A binder for this site on eukaryotic translation initiation factor 5A from Moronidae faces three kinds of chemistry at once: an acidic N-terminal stretch with a phenylalanine in it, a strand bearing nonpolar side chains, and a scatter of lysines and arginines. Covering any of these displaces water, and the binder has to offer something suitable in its place.

Target sequence: MADLDFQTGDSGASTTFPMQCSALRKNGHVLLKGRPCKIVEMTTSKTGKHGHAKVHLTGLDIFTQKKYEDICPSTHNMDVPNVTRKEYEVIGLTDGYLSLMDDNGGTREDLKVPDGDMGKEIETKYKNGDNFMVSVTKALNEEQVTGIKSSS

Starting minibinder, 89 residues: SIYEGRKGGFRVYVLEISYDDDIEENEDGYMIELKVLVEYKGKERELKVVLFVNKELKVENYYVLEDNRLVNPKIAEIIVEIVEKELLQ

Predicted starting complex, target first:
Amino acid sequence: MADLDFQTGDSGASTTFPMQCSALRKNGHVLLKGRPCKIVEMTTSKTGKHGHAKVHLTGLDIFTQKKYEDICPSTHNMDVPNVTRKEYEVIGLTDGYLSLMDDNGGTREDLKVPDGDMGKEIETKYKNGDNFMVSVTKALNEEQVTGIKSSS
Amino acid sequence: SIYEGRKGGFRVYVLEISYDDDIEENEDGYMIELKVLVEYKGKERELKVVLFVNKELKVENYYVLEDNRLVNPKIAEIIVEIVEKELLQ
Repeated sequence: MADLDFQTGDSGASTTFPMQCSALRKNGHVLLKGRPCKIVEMTTSKTGKHGHAKVHLTGLDIFTQKKYEDICPSTHNMDVPNVTRKEYEVIGLTDGYLSLMDDNGGTREDLKVPDGDMGKEIETKYKNGDNFMVSVTKALNEEQVTGIKSSS
Repeated sequence: SIYEGRKGGFRVYVLEISYDDDIEENEDGYMIELKVLVEYKGKERELKVVLFVNKELKVENYYVLEDNRLVNPKIAEIIVEIVEKELLQ
């Protein structure tokens, strides 16, 4: 017999899953205005005399740090992005692209050095010959270097 | 160690619990991401378990995924109760 009772039905989008707005929590994630956001503020209020609850959400885009807000009824579903992080050893930097190696020895060269202070720090560490790792975040169809880690 | 859970006609075994990412903290509590290996009806399954834990180390909410799809809530509850006991007690 197939194990059809282990999972709920498909959401229709492989990069998100649904949750009721009332089930969201700070530090969790949600799509706001189509962007993958980390929830940094939540408040619940009642509207009208019958106490229908609404949740006011504030999130920061996990890639751009732009602030987004939304208000949703507590019982309505919101889309939650599956956010993954993976650490890679930096083994090269050529023409603004990083060469990265995972813990299985696999390599990739498709990610750019991030803009701004983090990118400058990565370039400096690489030029100095430091051994270091970067954290790569993936959400929806977007993947970027989002952090620097000390040597492992 | 193997931990059995049963509720509502479901039986599941938790075989392994490991951290999948760093623990995130804020003023209200923690978010903990785990890789959890389970056995259900004789098949091993690898799950992502995300816990939202308050400062008193009680799970306030969670979700459980297999390949980005939500696990049946009744089965997820069993798994999370085992994980909470083994990890936070």

All structures and binding outcomes here come from computation, and none has been measured. Each variant makes one edit to the working design, meaning the best binder so far, and is compared with it.

## Phe10 to Asn

The binder's Phe10, on strand 2, rests against the target's Asp5. In which direction does editing it to Asn push binding?

Predicted binding stays about where it is, and the edit is set aside. Asn10 has no lasting target contact. Elsewhere, binder Tyr40 stops packing against target Asp5, while binder Asn68 meets target Ser14. A ring beside a carboxylate probably contributes little to begin with.

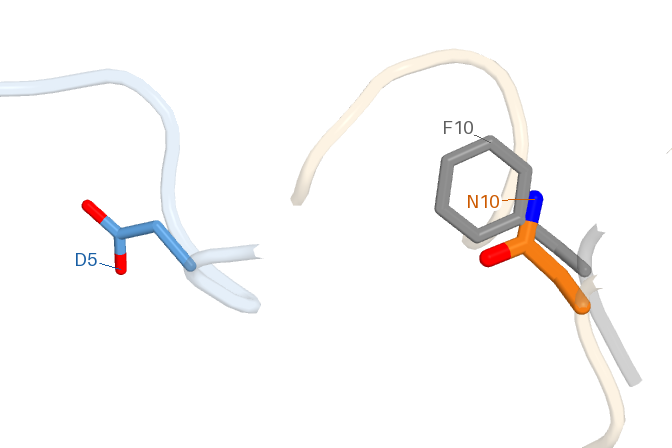
Phe10 to Asn, with the old side chain in gray, the new one in orange and the target's Asp5 in blue. Only one of the repeated predictions is pictured each time, with dashes for its possible hydrogen bonds; the text goes by what most predictions agree on, which may be fewer bonds.

## Lys43 to Tyr

Lys43, on binder strand 4, only grazes the target's Asp3. Would passing over a Tyr here mean missing a better binder?

No, it is predicted to bind about as well, so Lys43 stays. The tyrosine finds no steady partner, which suggests that this position is too peripheral to matter much.

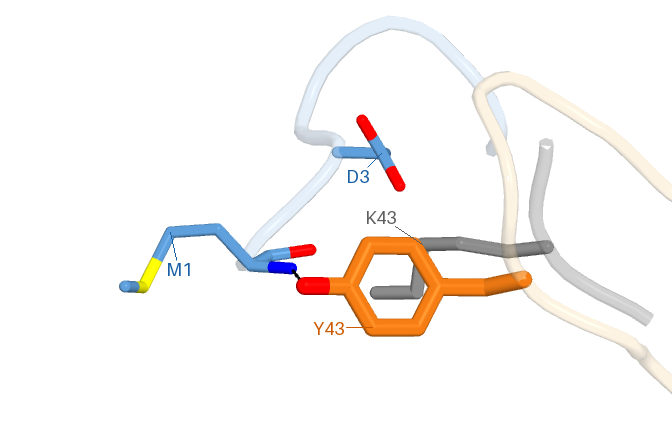
Lys43 to Tyr, with the target's Met1 and Asp3.

## Asn61 to Ala

On binder strand 5, Asn61 hydrogen-bonds to the backbone of target Ala23 and lies against target Arg25. Does trimming it to Ala favor binding or disfavor it?

The prediction favors it, and Ala61 enters the working design. Alanine gives up the hydrogen bond but still touches Arg25. An amide must shed water to bond at an interface, so this one may cost more than it returns, or the smaller side chain may simply fit more easily.

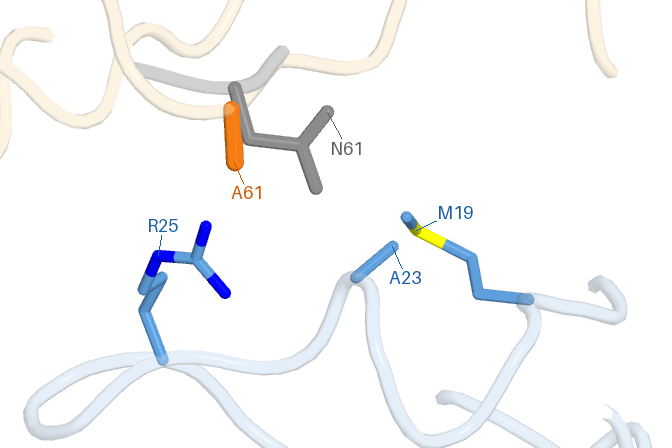
Asn61 to Ala, with the target's Met19, Ala23 and Arg25.

## Pro73 to Glu

Pro73, in binder helix 1, just brushes the target's Thr8. If the Glu variant were built, would it beat the working design?

Probably not; the two are predicted to be about even, and Pro73 remains. Glu73 is likewise only in glancing contact with Thr8, and binder Asn68 now meets target Thr15. The added charge seems to have nothing to pair with.

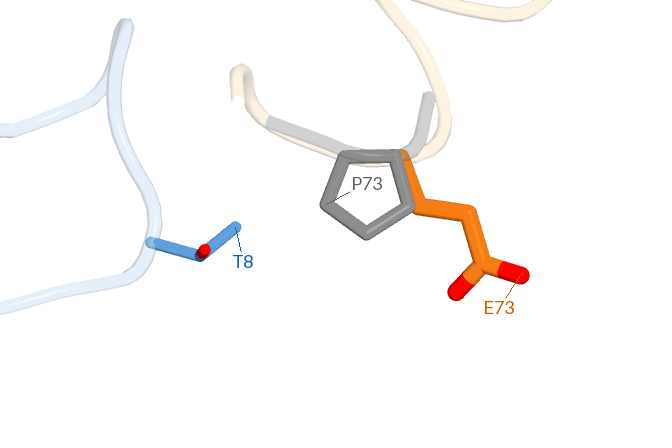
Pro73 to Glu, beside the target's Thr8.

## Leu65 to Phe

Leu65, on binder strand 5, sits against the ring of the target's Phe17. How does predicted affinity change with Phe in its place?

It falls sharply, and Leu65 is retained. The variant cannot be placed reliably on the target, so its contacts are unknown. Both side chains are nonpolar, which suggests that this spot depends on leucine's particular size and shape.

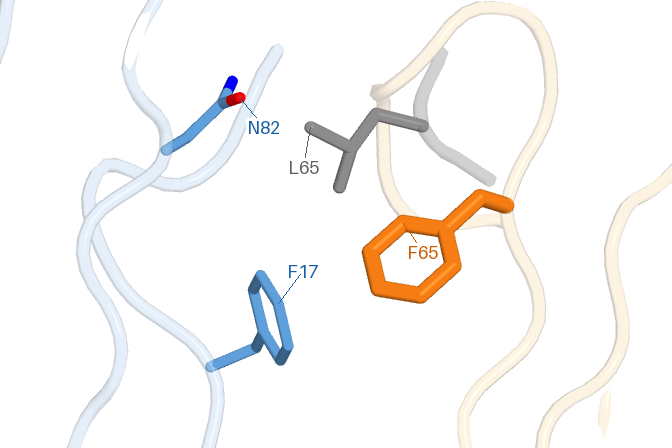
Leu65 to Phe, with the target's Phe17 and Asn82.

## Glu24 to Tyr

Glu24, in a binder loop, forms a salt bridge with the target's Lys38. What happens to binding when the binder carries Tyr here?

Modelled binding deteriorates, so Glu24 stays. Tyr24 hydrogen-bonds to target Arg85, but the salt bridge is gone. Among these basic side chains, a neutral hydroxyl is probably a poor substitute for a negative charge.

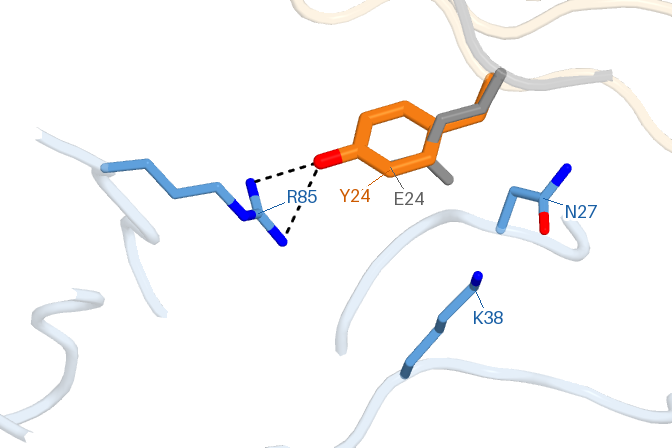
Glu24 to Tyr, with the target's Asn27, Lys38 and Arg85.

## Leu65 to Ala

The binder's Leu65 still leans on the target's Phe17. Which way does shortening it to Ala move binding?

Predicted binding moves steeply downward, and the edit is discarded. No dependable bound arrangement emerges. Alanine probably leaves a gap where phenylalanine crowds the site, so the two variants together point to a need for a close fit.

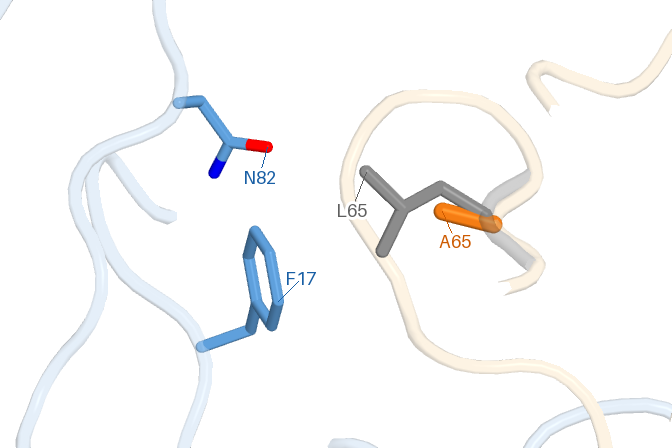
Leu65 to Ala, laid onto the working design's pose, with the target's Phe17 and Asn82.

## Tyr63 to Leu

Tyr63, on binder strand 5, covers the target's Phe17 and Met19. Would leaving out the Leu variant cost us a better binder?

No, its computed binding is far worse, and Tyr63 stays. How the variant sits on the target is uncertain. A broad, flat ring can plausibly span both nonpolar partners in a way that the shorter, branched leucine cannot.

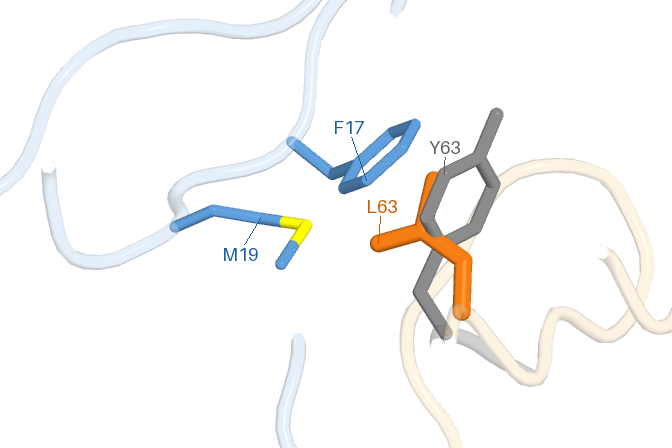
Tyr63 to Leu, laid onto the working design's pose, with the target's Phe17 and Met19.

## Leu70 to Glu

In a binder loop, Leu70 hydrogen-bonds through its backbone to target Thr8, while its side chain nestles against target Phe17 and Pro18. Does Glu here help binding or hinder it?

It is predicted to hinder binding severely and is not adopted. The variant has no trustworthy placement from which to read contacts. The likely difficulty is the cost of pulling a carboxylate out of water and setting it against a nonpolar surface.

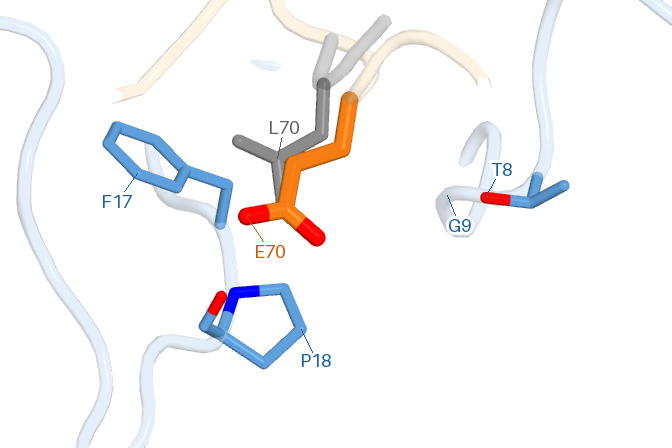
Leu70 to Glu, with the target's Thr8, Gly9, Phe17 and Pro18.

## Asp28 to Phe

The binder's loop residue Asp28 makes a salt bridge with the target's Lys26. Would a variant with Phe here outdo the working design?

Probably not; it is predicted to fall short, so Asp28 remains. Phe28 lies against Lys26 without pairing with its charge. Binder Lys43 gains a salt bridge to target Asp3, and binder Phe10 loses touch with target Asp5. The new contacts apparently do not repay the lost charge pair.

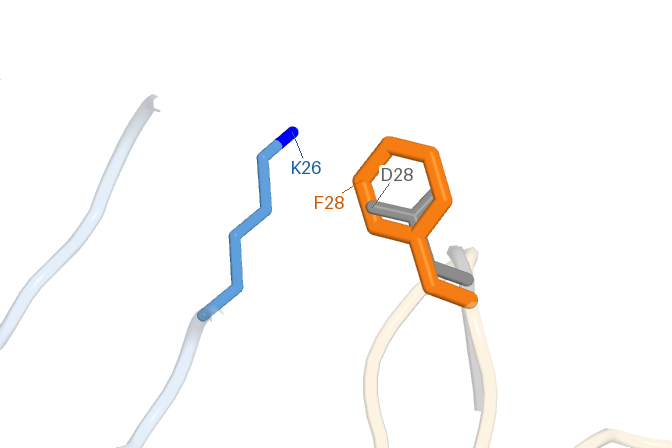
Asp28 to Phe, beside the target's Lys26.

## Leu70 to Tyr

Binder Leu70 holds the target's Thr8 with its backbone, and Phe17 and Pro18 with its side chain. What becomes of binding with Tyr there?

It is expected to weaken, and Leu70 stays. Tyr70 keeps the backbone pairing with Thr8, touches Phe17 and Pro18, and adds a hydrogen bond to the Pro18 backbone, but other bonding to Thr8 is lost. Farther off, binder Asp21 gains packing with target Arg85 and binder Asn68 bonds to the backbone of target Thr16, while binder Asn26 and Asp28 lose their packing on target Asn27 and salt bridge to target Lys26, respectively. The larger, more polar side chain may shift how the binder sits.

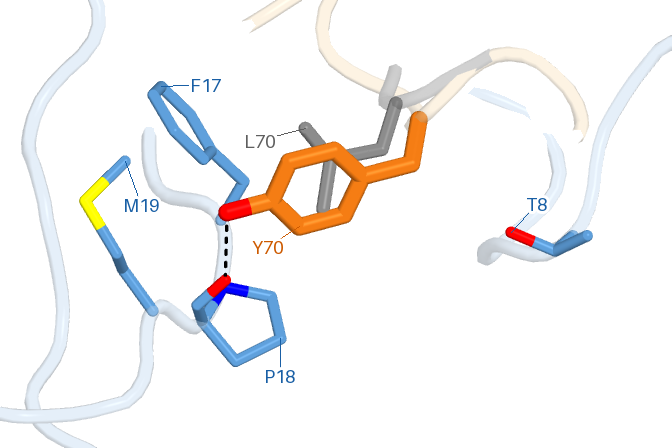
Leu70 to Tyr, with the target's Thr8, Phe17, Pro18 and Met19.

## Leu70 to Gln

Gln is uncharged and closer in size to the binder's Leu70, which contacts target Thr8, Phe17 and Pro18. In which direction does this edit push binding?

The prediction is downward, so leucine remains. Gln70 keeps the backbone pairing with Thr8, though not the other bonding to it, and still touches Phe17. It trades packing against Pro18 for a hydrogen bond to that residue's backbone. All three replacements suggest that well-fitted nonpolar contact matters more here than added polar groups.

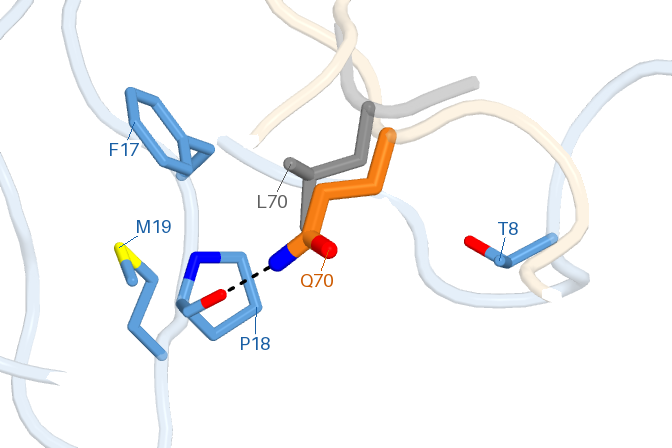
Leu70 to Gln, with the target's Thr8, Phe17, Pro18 and Met19.

## Met31 to Tyr

Met31, on binder strand 3, rests on the target's Asn27. Does Tyr favor binding or disfavor it?

Neither, going by the prediction, and Met31 is kept. Tyr31 makes the same contact, while binder Asp21 and Arg69 gain packing against target Arg85 and Gly9, respectively. Either large side chain seems able to cover Asn27.

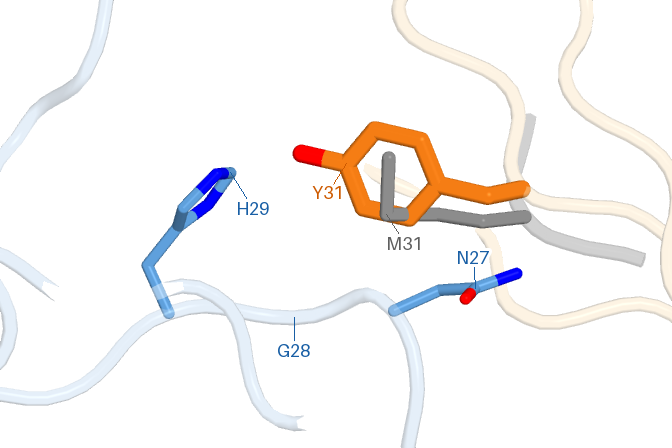
Met31 to Tyr, with the target's Asn27, Gly28 and His29.

## Asn26 to Met

Asn26, in the binder's acidic loop, also touches the target's Asn27. Would skipping the Met variant mean overlooking a better binder?

No, predicted binding declines greatly, and Asn26 stays. The variant yields no convincing complex, and the old contact alone does not explain so large a loss. Asparagine may help shape the loop that presents the neighboring acids.

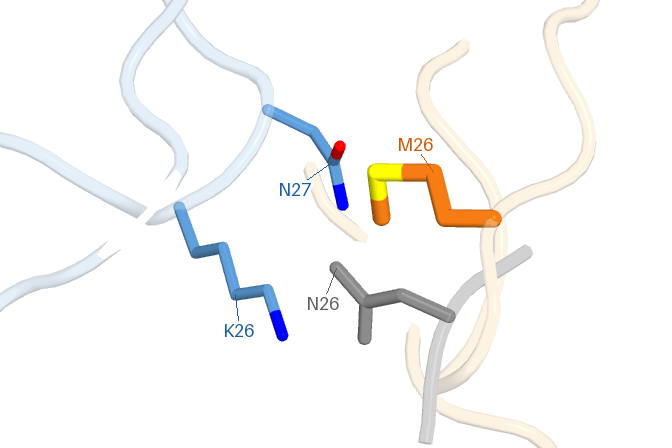
Asn26 to Met, with the target's Lys26 and Asn27.

## Arg69 to Gln

Arg69, in a binder loop, lies along the target's Gln7 and hydrogen-bonds to it. If made, would the Gln variant bind better than the working design?

Probably not; they are computed to be about level, so Arg69 remains. Gln69 still touches Gln7 but bonds to the backbone of target Gly12 instead, and binder Asp22 loses its salt bridge with target Lys149. A positive charge at position 69 appears dispensable.

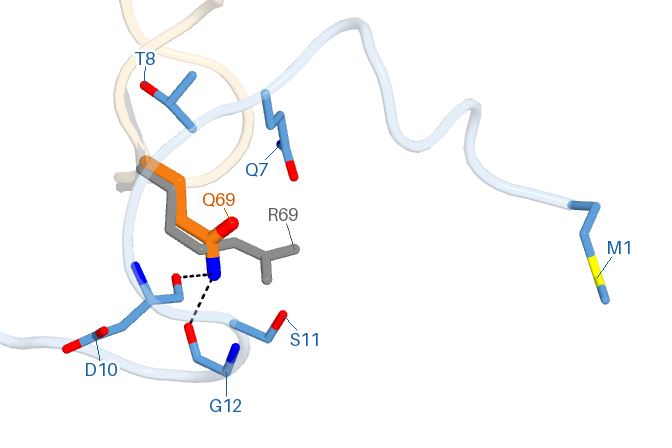
Arg69 to Gln, with the target's Met1, Gln7, Thr8, Asp10, Ser11 and Gly12.

## Glu16 to Ser

Glu16, on binder strand 2, has no persistent contact with the target. What does editing it to Ser do to predicted affinity?

Predicted affinity rises, and Ser16 joins Ala61 in the working design. Serine has no steady target partner either, although binder Val38 now meets target Phe6. The contacts at position 16 do not explain the gain, which may come indirectly from altered charge or packing in the binder.

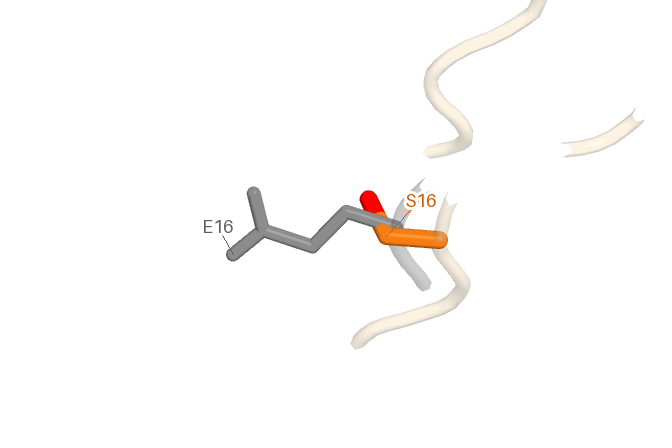
Glu16 to Ser, with no target residue near enough to draw.

## Asp28 to Tyr

The binder's Asp28 is still paired with the target's Lys26. What happens to binding when Tyr takes this loop position?

Modelled binding deteriorates badly, and Asp28 stays. Like phenylalanine, Tyr28 lies against Lys26 and forfeits the salt bridge, again suggesting that the charge matters. The contacts do not show why this loss is larger, and the working design has changed between the two comparisons.

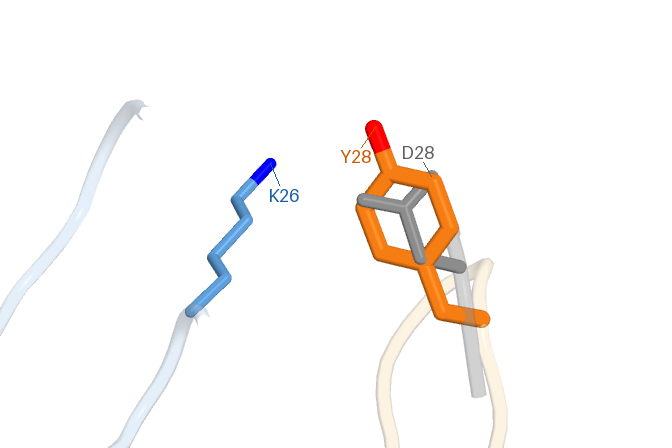
Asp28 to Tyr, beside the target's Lys26.

## Asn68 to Gly

The binder's loop residue Asn68 rests against the target's Asn82. Which way does editing it to Gly move binding?

Predicted binding moves upward, and the edit is kept. Gly68 hydrogen-bonds to Asn82 through its backbone, while binder Val38 loses its contact with target Phe6. Glycine permits backbone angles that other residues resist, which may let the loop settle into this bond.

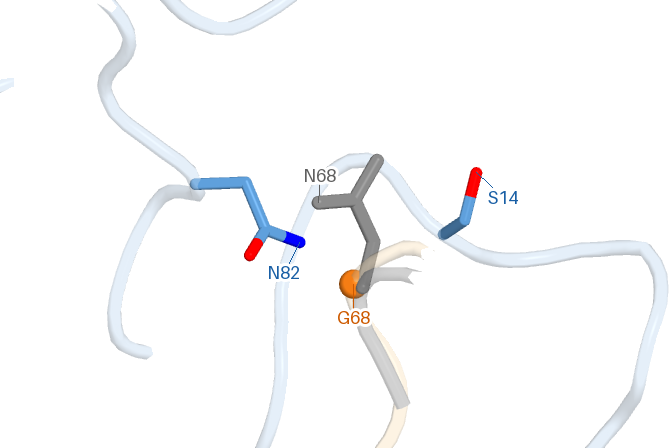
Asn68 to Gly, with the target's Ser14 and Asn82.

## What this target wants

The best design overall carries Glu16 to Ser, Asn61 to Ala and Asn68 to Gly. It is predicted to bind far better than the start, and its interface is modelled with confidence.

Final sequence: SIYEGRKGGFRVYVLSISYDDDIEENEDGYMIELKVLVEYKGKERELKVVLFVNKELKVEAYYVLEDGRLVNPKIAEIIVEIVEKELLQ

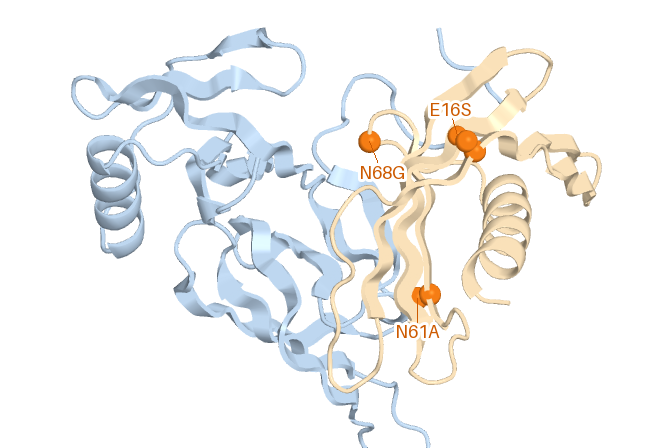
The final complex, with the target in pale blue, the binder in pale orange and the side chains that differ from the start as orange spheres.

The predictions favor a closely fitted nonpolar patch around the target's Phe17, Pro18 and Met19, supplied by binder Tyr63, Leu65 and Leu70. Every replacement tried at these positions lowers predicted binding, so avoid removing the ring at 63, resizing 65 or adding polarity at 70. Binder Tyr40, Leu47, Val71 and Ile75 help surround target Phe6, and the backbones of binder Leu70 and Asn72 pair with the target's N-terminal stretch, though no variant isolates these contributions.

For the target's basic residues, the predictions favor acids: binder Glu24 facing Lys38 and binder Asp28 facing Lys26, with Asn26 kept in the binder loop between them. Aromatic rings in place of these acids fare worse even when they make contacts of their own.

Small residues are favored at binder positions 61 and 68 and, for less clear reasons, at 16. The edits tried at 10, 31, 43, 69 and 73 make little predicted difference.